# A helical minibinder against a bacterial DUF4325 domain

One aspartate stood out on this target, a bacterial DUF4325 domain-containing protein. It headed a row of acidic side chains on a helix, next to loops that mixed polar and hydrophobic residues. Our binder was a small helical protein of 64 residues.

The target sequence: MILDVAKLAGSEILSGAPSGRHLYAKLVEMLPDEPSGPEPLFLDFRGVQVATASFLRESVIAFRTFVRSRKSNFYPAVANAVTDVIDDLVEVVQPRGDVLMLCTLGLDGEVIRCRRIGTLDPKQQLTFDLVSRHGETTATQLMEIERSDVKVTAWNNRLSSLSSLGLISEQAQGRTKTYKPIFAGGEGGS

The starting binder: QDERERRILEAYRRFKRAAARAGLSRRRARELRYRFIYDVLHSDDPDAALERYVSIIEEEARSQ

Predicted starting complex, target first:
């Protein structure tokens, strides 16, 4: 799913927390019914020239948090942001130990590439790399692969944390949760 | 989206060209960009704001 941020905000200049909250409300209104399985939701910044840190915090970050906290099948990412907007996004995510997926989309909406901004801690990074390498997996499978004294509950917490950040997809199959990559080229942002 | 926004965007493009021409570090250009955007959004005259920041950019380039 692709949402045109410049159109929804009605401007190429996006600044201030109140304007950010207004875009957030519009993004929530634009959410359709839940898809049957995990899928990306691209906030397309094509045409946005300026987006200040306070705006981004109250719109993009707040929206990602809302969508992920509800265990939605949508996985928000920022698409087609220009360098100046990326710099502001880094200023929002880096100090808080947060992360965000950035993608480039073609004119037909095809995913050309994705990368992560922000820094995962070593446990998150290891877990992310394992999901990227093995594809679809479970906490039990990771515990068996790693042959460490880390218990399945800890693997569940690590996987769930990455899914809450929107970096890997989570899908329930009865009482078991499966996880897999959701963005192209998502091996730790290449 | 109106005439004011068009003037702000043009001033912003001219600011970026001036910073690039002056060879400022990416970090320093970003710091000045934040100040420029704040001032221009609170100004009735984006061109006057641009002139002030071009002067700052040029002075810093001479000091490097």
């Amino acid at each position: 799913m692709i949402l045109d941020v410049a159109k929804l905000a009605g401007s190429e200049i996006l600044s201030g927390a109140p304007s950010g909250r207004h875009l957030y409300a519009k993004l929530v209104e634009m959410l359709p019914d839940e898809p049957s399985g995990p899928e990306p939701l691209f906030l397309d910044f094509r045409g946005v020239q300026v987006a200040t840190a306070s705006f981004l915090r109250e719109s993009v970050i707040a929206f990602r948090t809302f969508v992920r906290s509800r265990k939605s099948n949508f996985y928000p990412a920022v698409a087609n942001a220009v360098t100046d907007v990326i710099d502001d996004l880094v200023e929002v995510v880096q100090p808080r130990g947060d992360v965000l997926m950035l993608c480039t989309l073609g004119l037909d909406g095809e995913v050309i590439r994705c990368r992560r901004i922000g820094t995962l801690d070593p446990k998150q990074q290891l877990t992310f790399d394992l999901v990227s390498r093995h594809g679809e997996t479970t906490a039990t499978q990771l515990m068996e692969i790693e042959r460490s004294d880390v218990k399945v509950t800890a693997w569940n917490n690590r996987l769930s944390s990455l899914s809450s950040l929107g970096l890997i997809s989570e899908q329930a199959q009865g009482r078991t949760k499966t996880y897999k990559p959701i963005f192209a080229g998502g091996e730790g942002g290449s | 989206q109106d005439e004011r926004e068009r003037r702000i965007l043009e001033a912003y493009r001219r600011f970026k060209r001036a910073a690039a021409r002056a060879g400022l570090s990416r970090r320093r250009a970003r710091e000045l960009r934040y100040r420029f955007i704040y001032d221009v959004l609170h100004s009735d005259d984006p061109d006057a704001a641009l002139e002030r920041y071009v002067s700052i950019i040029e002075e810093e380039a001479r000091s490097q």

Nothing here was measured: every structure and every statement about binding was a computed prediction.

That aspartate was the target's D84, followed by D87, D88 and E91. The binder's first helix ran from the target's S11–I13 loop past Q49 and V50 to D84, while its second helix faced the acidic row. Each design was made from the best so far, which I call the reference, and compared with it. Replacements always refer to the binder.

## The acidic helix and the loops beside it

We began with Y34K. It enhanced predicted binding and became the reference. On the binder's second helix, the tyrosine had rested against the target's D88 and hydrogen-bonded to it. The lysine reached E91 instead and formed a salt bridge, so a positive charge probably suited this acidic surface better than a neutral ring.

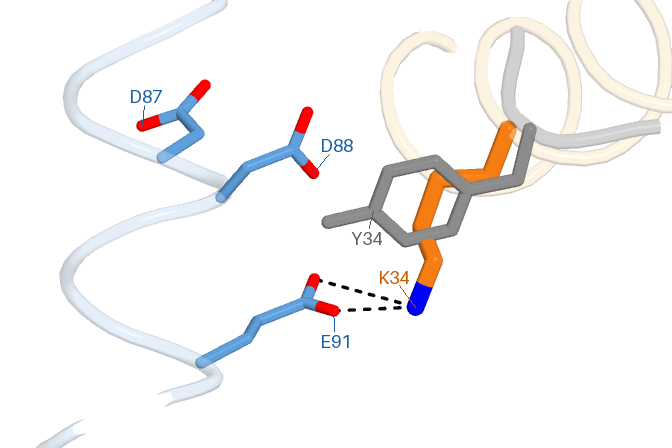
Y34K near D87, D88 and E91, with the old side chain in gray, the new one in orange and target residues in blue. The close-ups each come from a single predicted structure, whose polar contacts are dashed; some don't hold up in repeat predictions, and the text doesn't count them.

Owing to Y12F, the modelled complex weakened sharply. This first-helix tyrosine had leaned on the target's V50 and hydrogen-bonded to D84. Phenylalanine touched both but had no hydroxyl to offer, and the binder's E5 also lost its packing against S11. In this setting, a ring pressed against a carboxylate without bonding to it may have been costly.

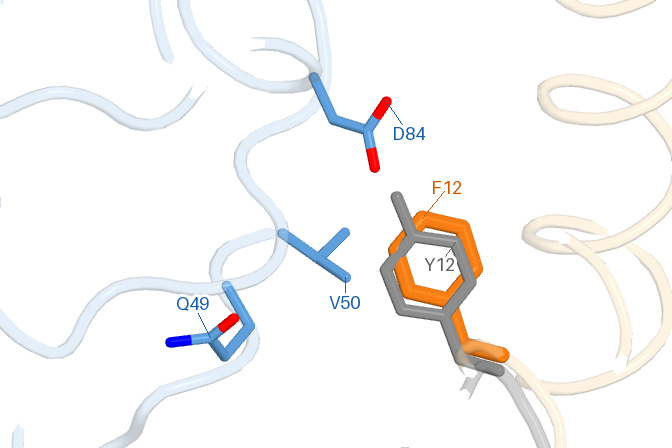
Y12F beside the target's Q49, V50 and D84.

All told, the L41K variant was predicted to bind much more weakly. The leucine, on the second helix, had only grazed the target's I13, S15 and T52. Lysine gained a hydrogen bond to S15, and the binder's R30 settled against E91, so the contacts did not explain the loss. Perhaps a charge was poorly accommodated so near I13.

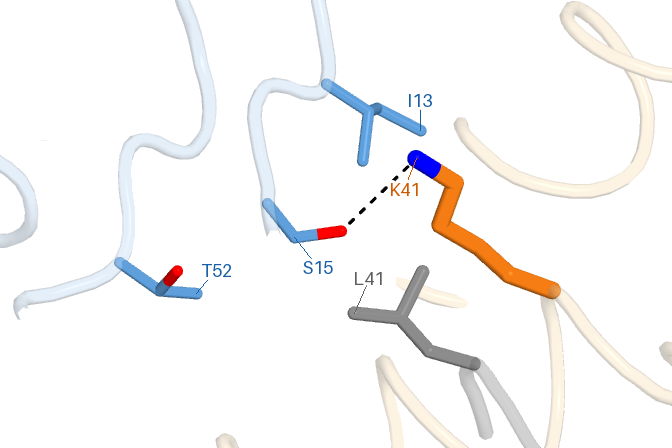
L41K with the target's I13, S15 and T52.

Next we examined R30E, which diminished predicted binding. The arginine had lain against the target's D87 and made a salt bridge with E91. Glutamate gave up that bridge and brought its own negative charge close to D87, suggesting repulsion.

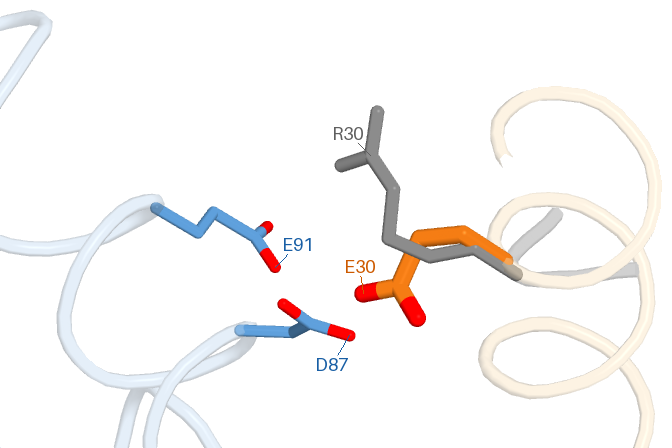
R30E facing the target's D87 and E91.

With R30G, the modelled complex held about as well as before, and the reference stayed. Glycine made no lasting target contact, and the binder's E5 lost a hydrogen bond to the backbone of E12. The arginine's bridge thus seemed dispensable, which pointed to the added negative charge as the trouble with glutamate.

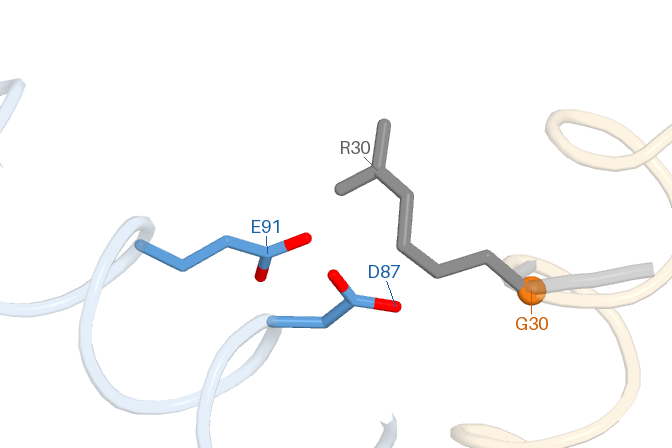
R30G near the target's D87 and E91.

## Packing around I13, V50 and D84

Taken together, L9E+R26Q+R33L+I37M gave far weaker predicted binding, with no reliable placement on the target. In the reference, L9 had nestled against the target's E12, I13 and Q49, and I37 against V50, while R26 and R33 had bridged to D87 and D88. The set removed positive charges and put an acid near E12, but no single replacement could be blamed.

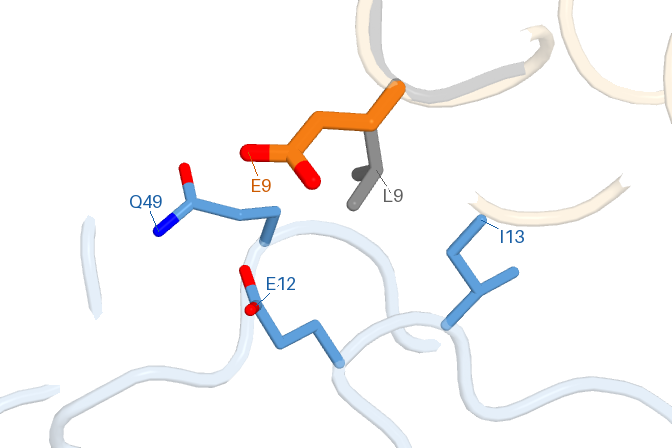
L9E near the target's E12, I13 and Q49, with the variant laid onto the earlier design's pose.

I37M was then examined alone, and it lowered predicted binding. Methionine still met the target's V50, and the binder's K34 even gained a salt bridge to D88, so the contacts offered no clear reason. The branched, less flexible isoleucine may simply have fitted the valine better.

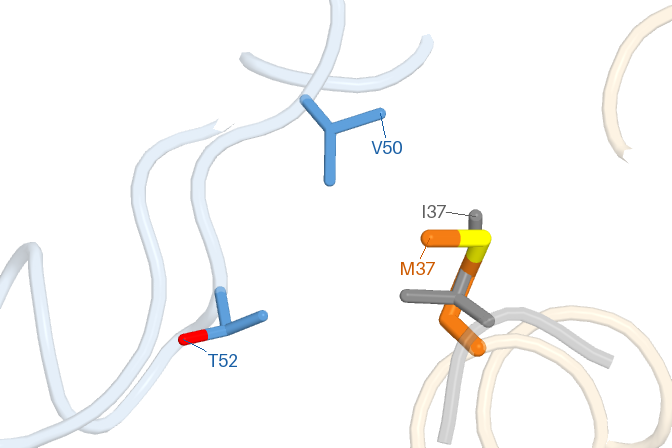
I37M beside the target's V50 and T52.

Owing to L9M+Y12F+K16R+I37L, the computed complex became far weaker and its arrangement uncertain. Each replacement looked conservative, yet together they altered the side chains meeting the target's I13, V50 and D84. Y12F had already been costly alone and might have accounted for much of this; the others could not be judged separately.

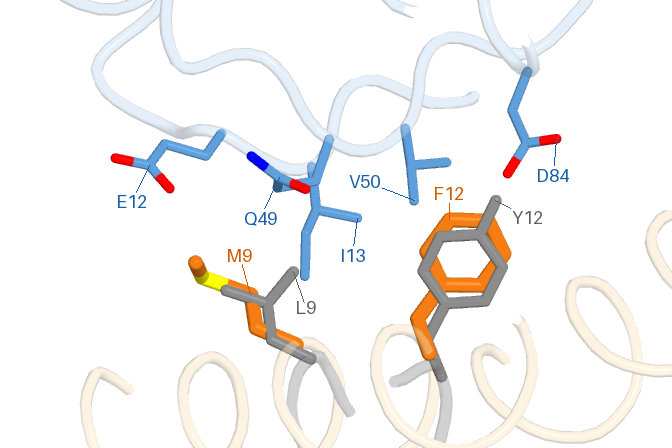
L9M and Y12F with the target's E12, I13, Q49, V50 and D84.

The R33Y variant, all told, bound more strongly in the model and became the reference. Tyrosine kept the arginine's packing against the target's D84 but gave up its salt bridge to D88. The binder's R30 took over that bridge, and Y12 gained contact with Q49. The ring plausibly supplied a firm surface while a neighbour supplied the charge.

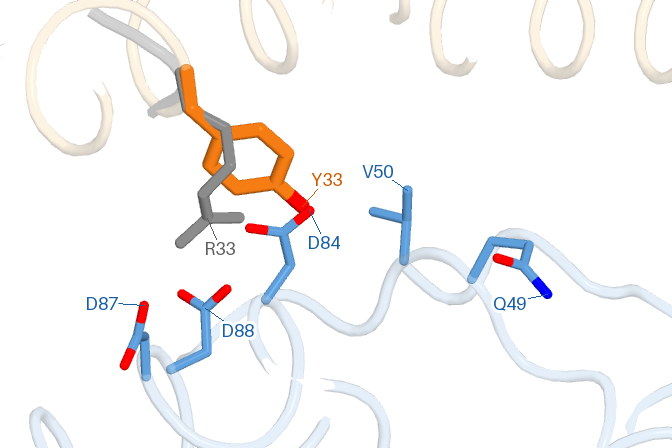
R33Y among the target's Q49, V50, D84, D87 and D88.

Then came L9K+Y33I. Predicted binding fell steeply, and no dependable pose emerged. The pair put a charge where leucine had covered the target's I13 and removed the ring lying against D84. Either change could have disrupted the packing.

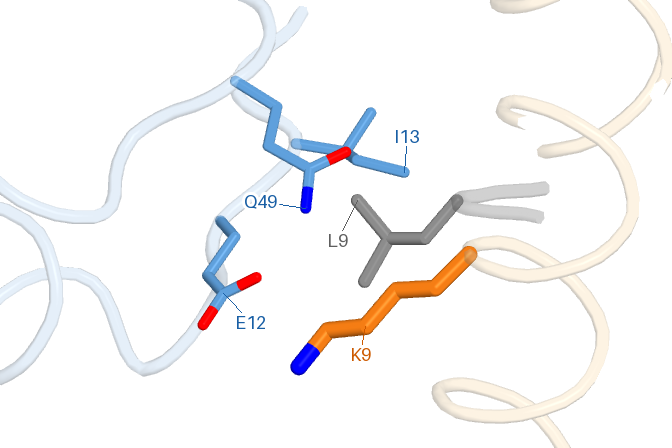
L9K near the target's E12, I13 and Q49.

## Charges along the acidic row

With K16R+A19R, the modelled complex strengthened, and both were carried into a new reference. On the first helix, K16 had formed a salt bridge with the target's D84, whereas R16 merely brushed Q49 and D84. Position 19, previously without a steady contact, now supplied the bridge. Approaching D84 from a turn farther along may have helped, though neither replacement was tried alone.

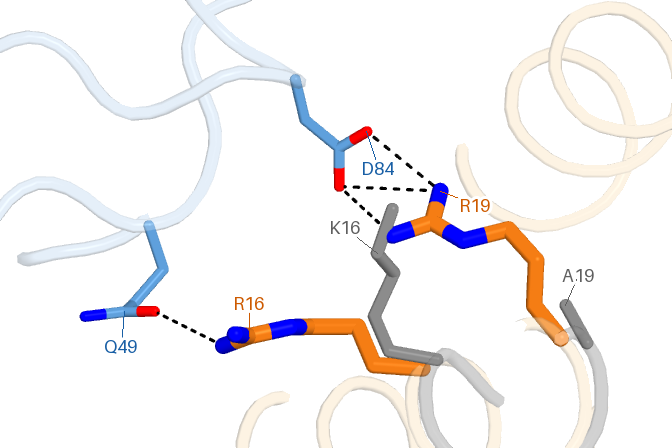
K16R and A19R beside the target's Q49 and D84.

Overall, the E5H+Y12R+R30Y+K34R variant was expected to bind far more weakly. H5 still touched the target's I13 but lost the glutamate's hydrogen bonds to S11 and the E12 backbone. R12 left V50 and bonded to Q49 and D84. Y30 traded salt bridges for a hydrogen bond to D88, while R34 kept the bridge to E91. The binder's R16 and R27 also gained bridges, so abundant polar contacts were no guarantee, and the cause remained unresolved.

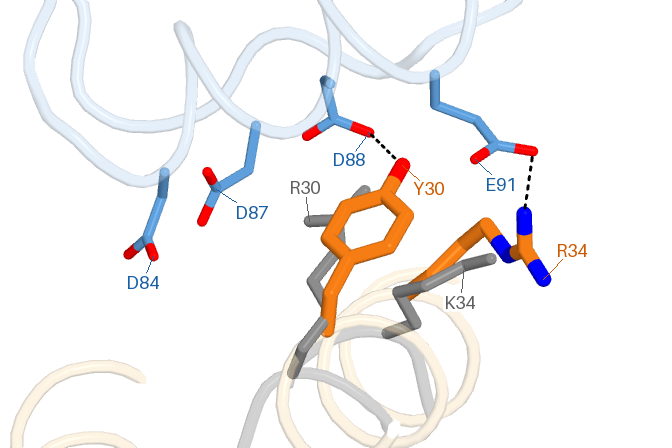
R30Y and K34R along the target's D84, D87, D88 and E91.

We next examined R19K, and predicted binding was diminished. Both side chains formed a salt bridge with the target's D84, so the contacts did not distinguish them. Arginine's longer reach and broad guanidinium group may have engaged the carboxylate better.

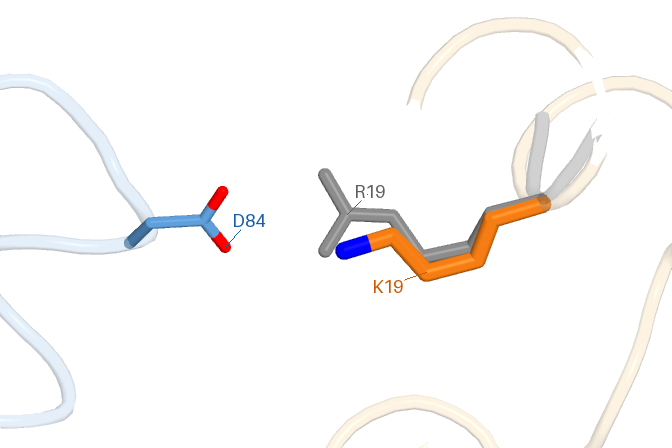
R19K facing the target's D84.

## The margins and the first helix

After L32I, the modelled complex was essentially as stable as before, and leucine was retained. Neither side chain at this second-helix position held a contact with the target, although the binder's Y12 gained a hydrogen bond to the Q49 backbone. A similar hydrophobic residue away from the interface apparently mattered little.

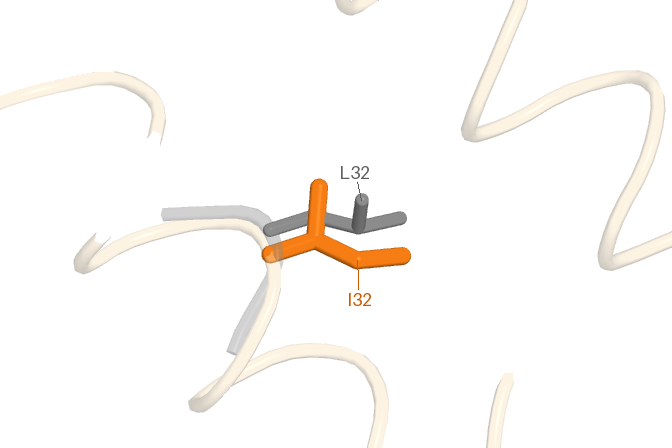
L32I, with no target residue close enough to be drawn.

All told, E5P+K34H was predicted to bind more weakly. Proline lost the glutamate's hold on the target's S11, E12 and I13, and may also have disturbed the first helix. Histidine, usually neutral, replaced the lysine's salt bridge with hydrogen bonds to D88 and E91. Either end of the interface could have suffered.

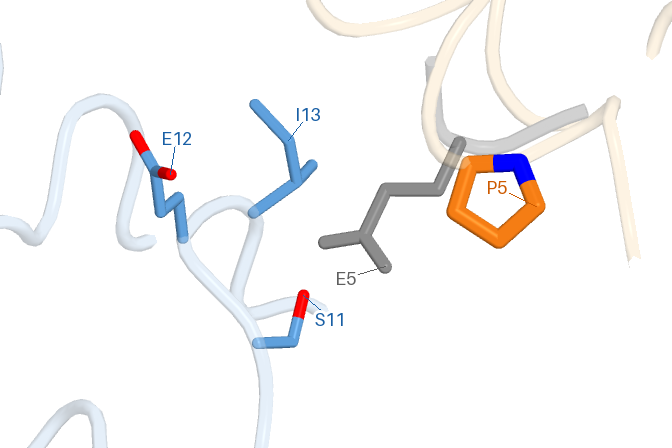
E5P beside the target's S11, E12 and I13.

R16E came next, and it greatly diminished predicted binding. The arginine had only skimmed the target's Q49 and D84, and glutamate made no steady contact, so lost contacts hardly explained it. More likely, reversing the charge near D84 created repulsion, which needs no direct touch.

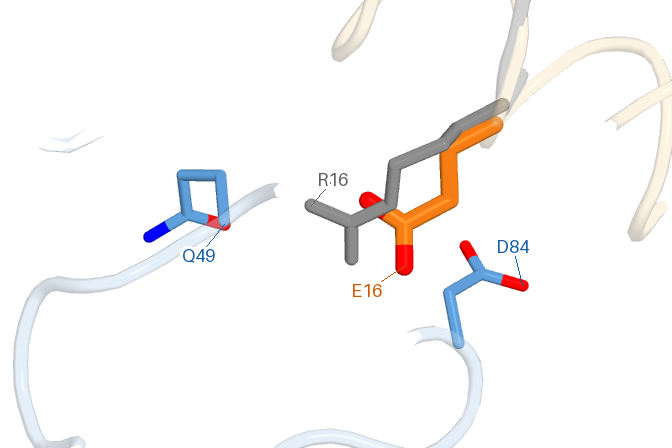
R16E near the target's Q49 and D84.

With R27E, the computed complex stayed much as it was, and the reference kept its arginine. Neither residue at this second-helix position engaged the target steadily. The same charge reversal was thus tolerated here, presumably because it lay farther from the target's acids.

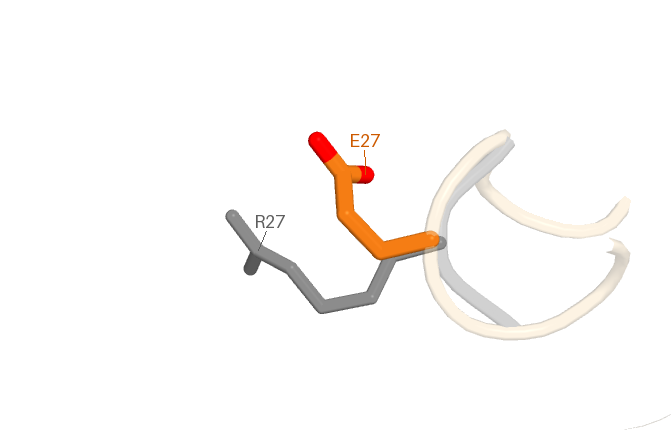
R27E, with no target residue near enough to be shown.

Taken as a whole, the D2T+Y12L+P46I+E51Q variant bound more strongly in the model and became the reference. Position 2, near the N-terminus, and positions 46 and 51, on the third helix, made no steady target contact before or after. Leucine at 12 kept contact with the target's Q49 but gave up V50 and the hydrogen bond to D84. The binder's R16 now bridged to D84 and bonded to the Q49 backbone.

The tyrosine's hydroxyl was therefore not essential. Unlike phenylalanine earlier, leucine stayed off D84 and may have left room for arginine. Removing two acidic residues could also have helped, and credit could not be divided among the replacements.

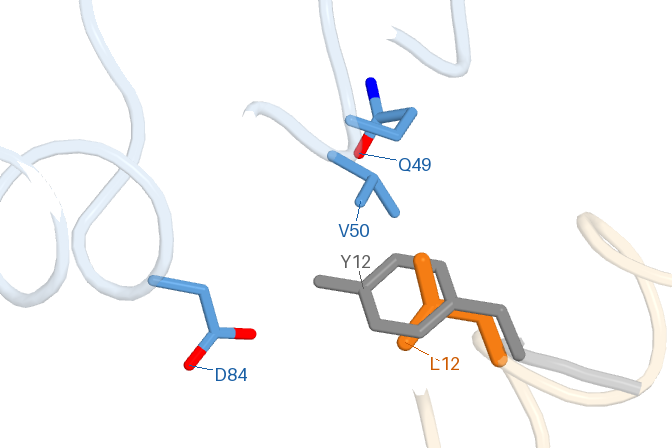
Y12L with the target's Q49, V50 and D84.

## The whole interface

That design was the best overall, with a confidently modelled interface and far better predicted binding than the start. It carried D2T+Y12L+K16R+A19R+R33Y+Y34K+P46I+E51Q.

Its sequence: QTERERRILEALRRFRRARARAGLSRRRARELYKRFIYDVLHSDDIDAALQRYVSIIEEEARSQ

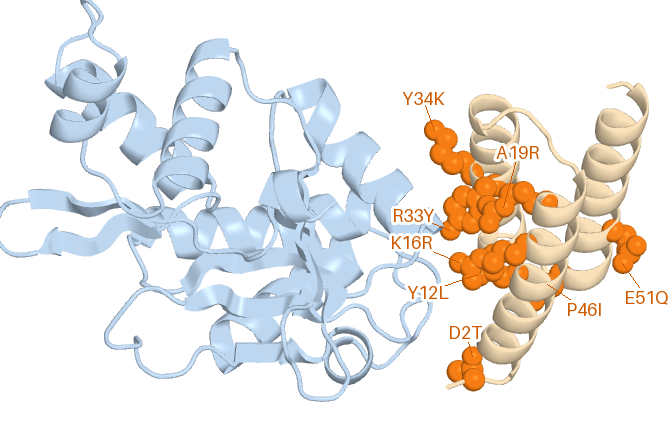
The final complex, with the target in pale blue, the binder in pale orange and side chains that differ from the start as orange spheres.

So what did this target want? Along its acidic helix, the predictions favored positive charge: binder arginines at 16 and 19 for D84, and lysine at 34 for E91. R26 met D87 and R30 met D88 and E91, although glycine had been tolerated at 30. At 33, tyrosine against D84 was preferred to another arginine.

Over the loops, the favored design kept hydrophobic side chains: I8 and L9 on the target's I13, L12 on Q49 and I37 on V50, with E5 hydrogen-bonding to S11. Position 12 seemed to depend on its surroundings, with tyrosine serving early and leucine alongside the later arginines.

The predictions argued against glutamate at 16 or 30, lysine at 41, and even the mild-looking Y12F, I37M and R19K. Every design that replaced E5 or L9 also fared worse, though always with other replacements present. Positions 27 and 32 tolerated the changes tried. Where a charge sat appeared to matter more than how many contacts a design made.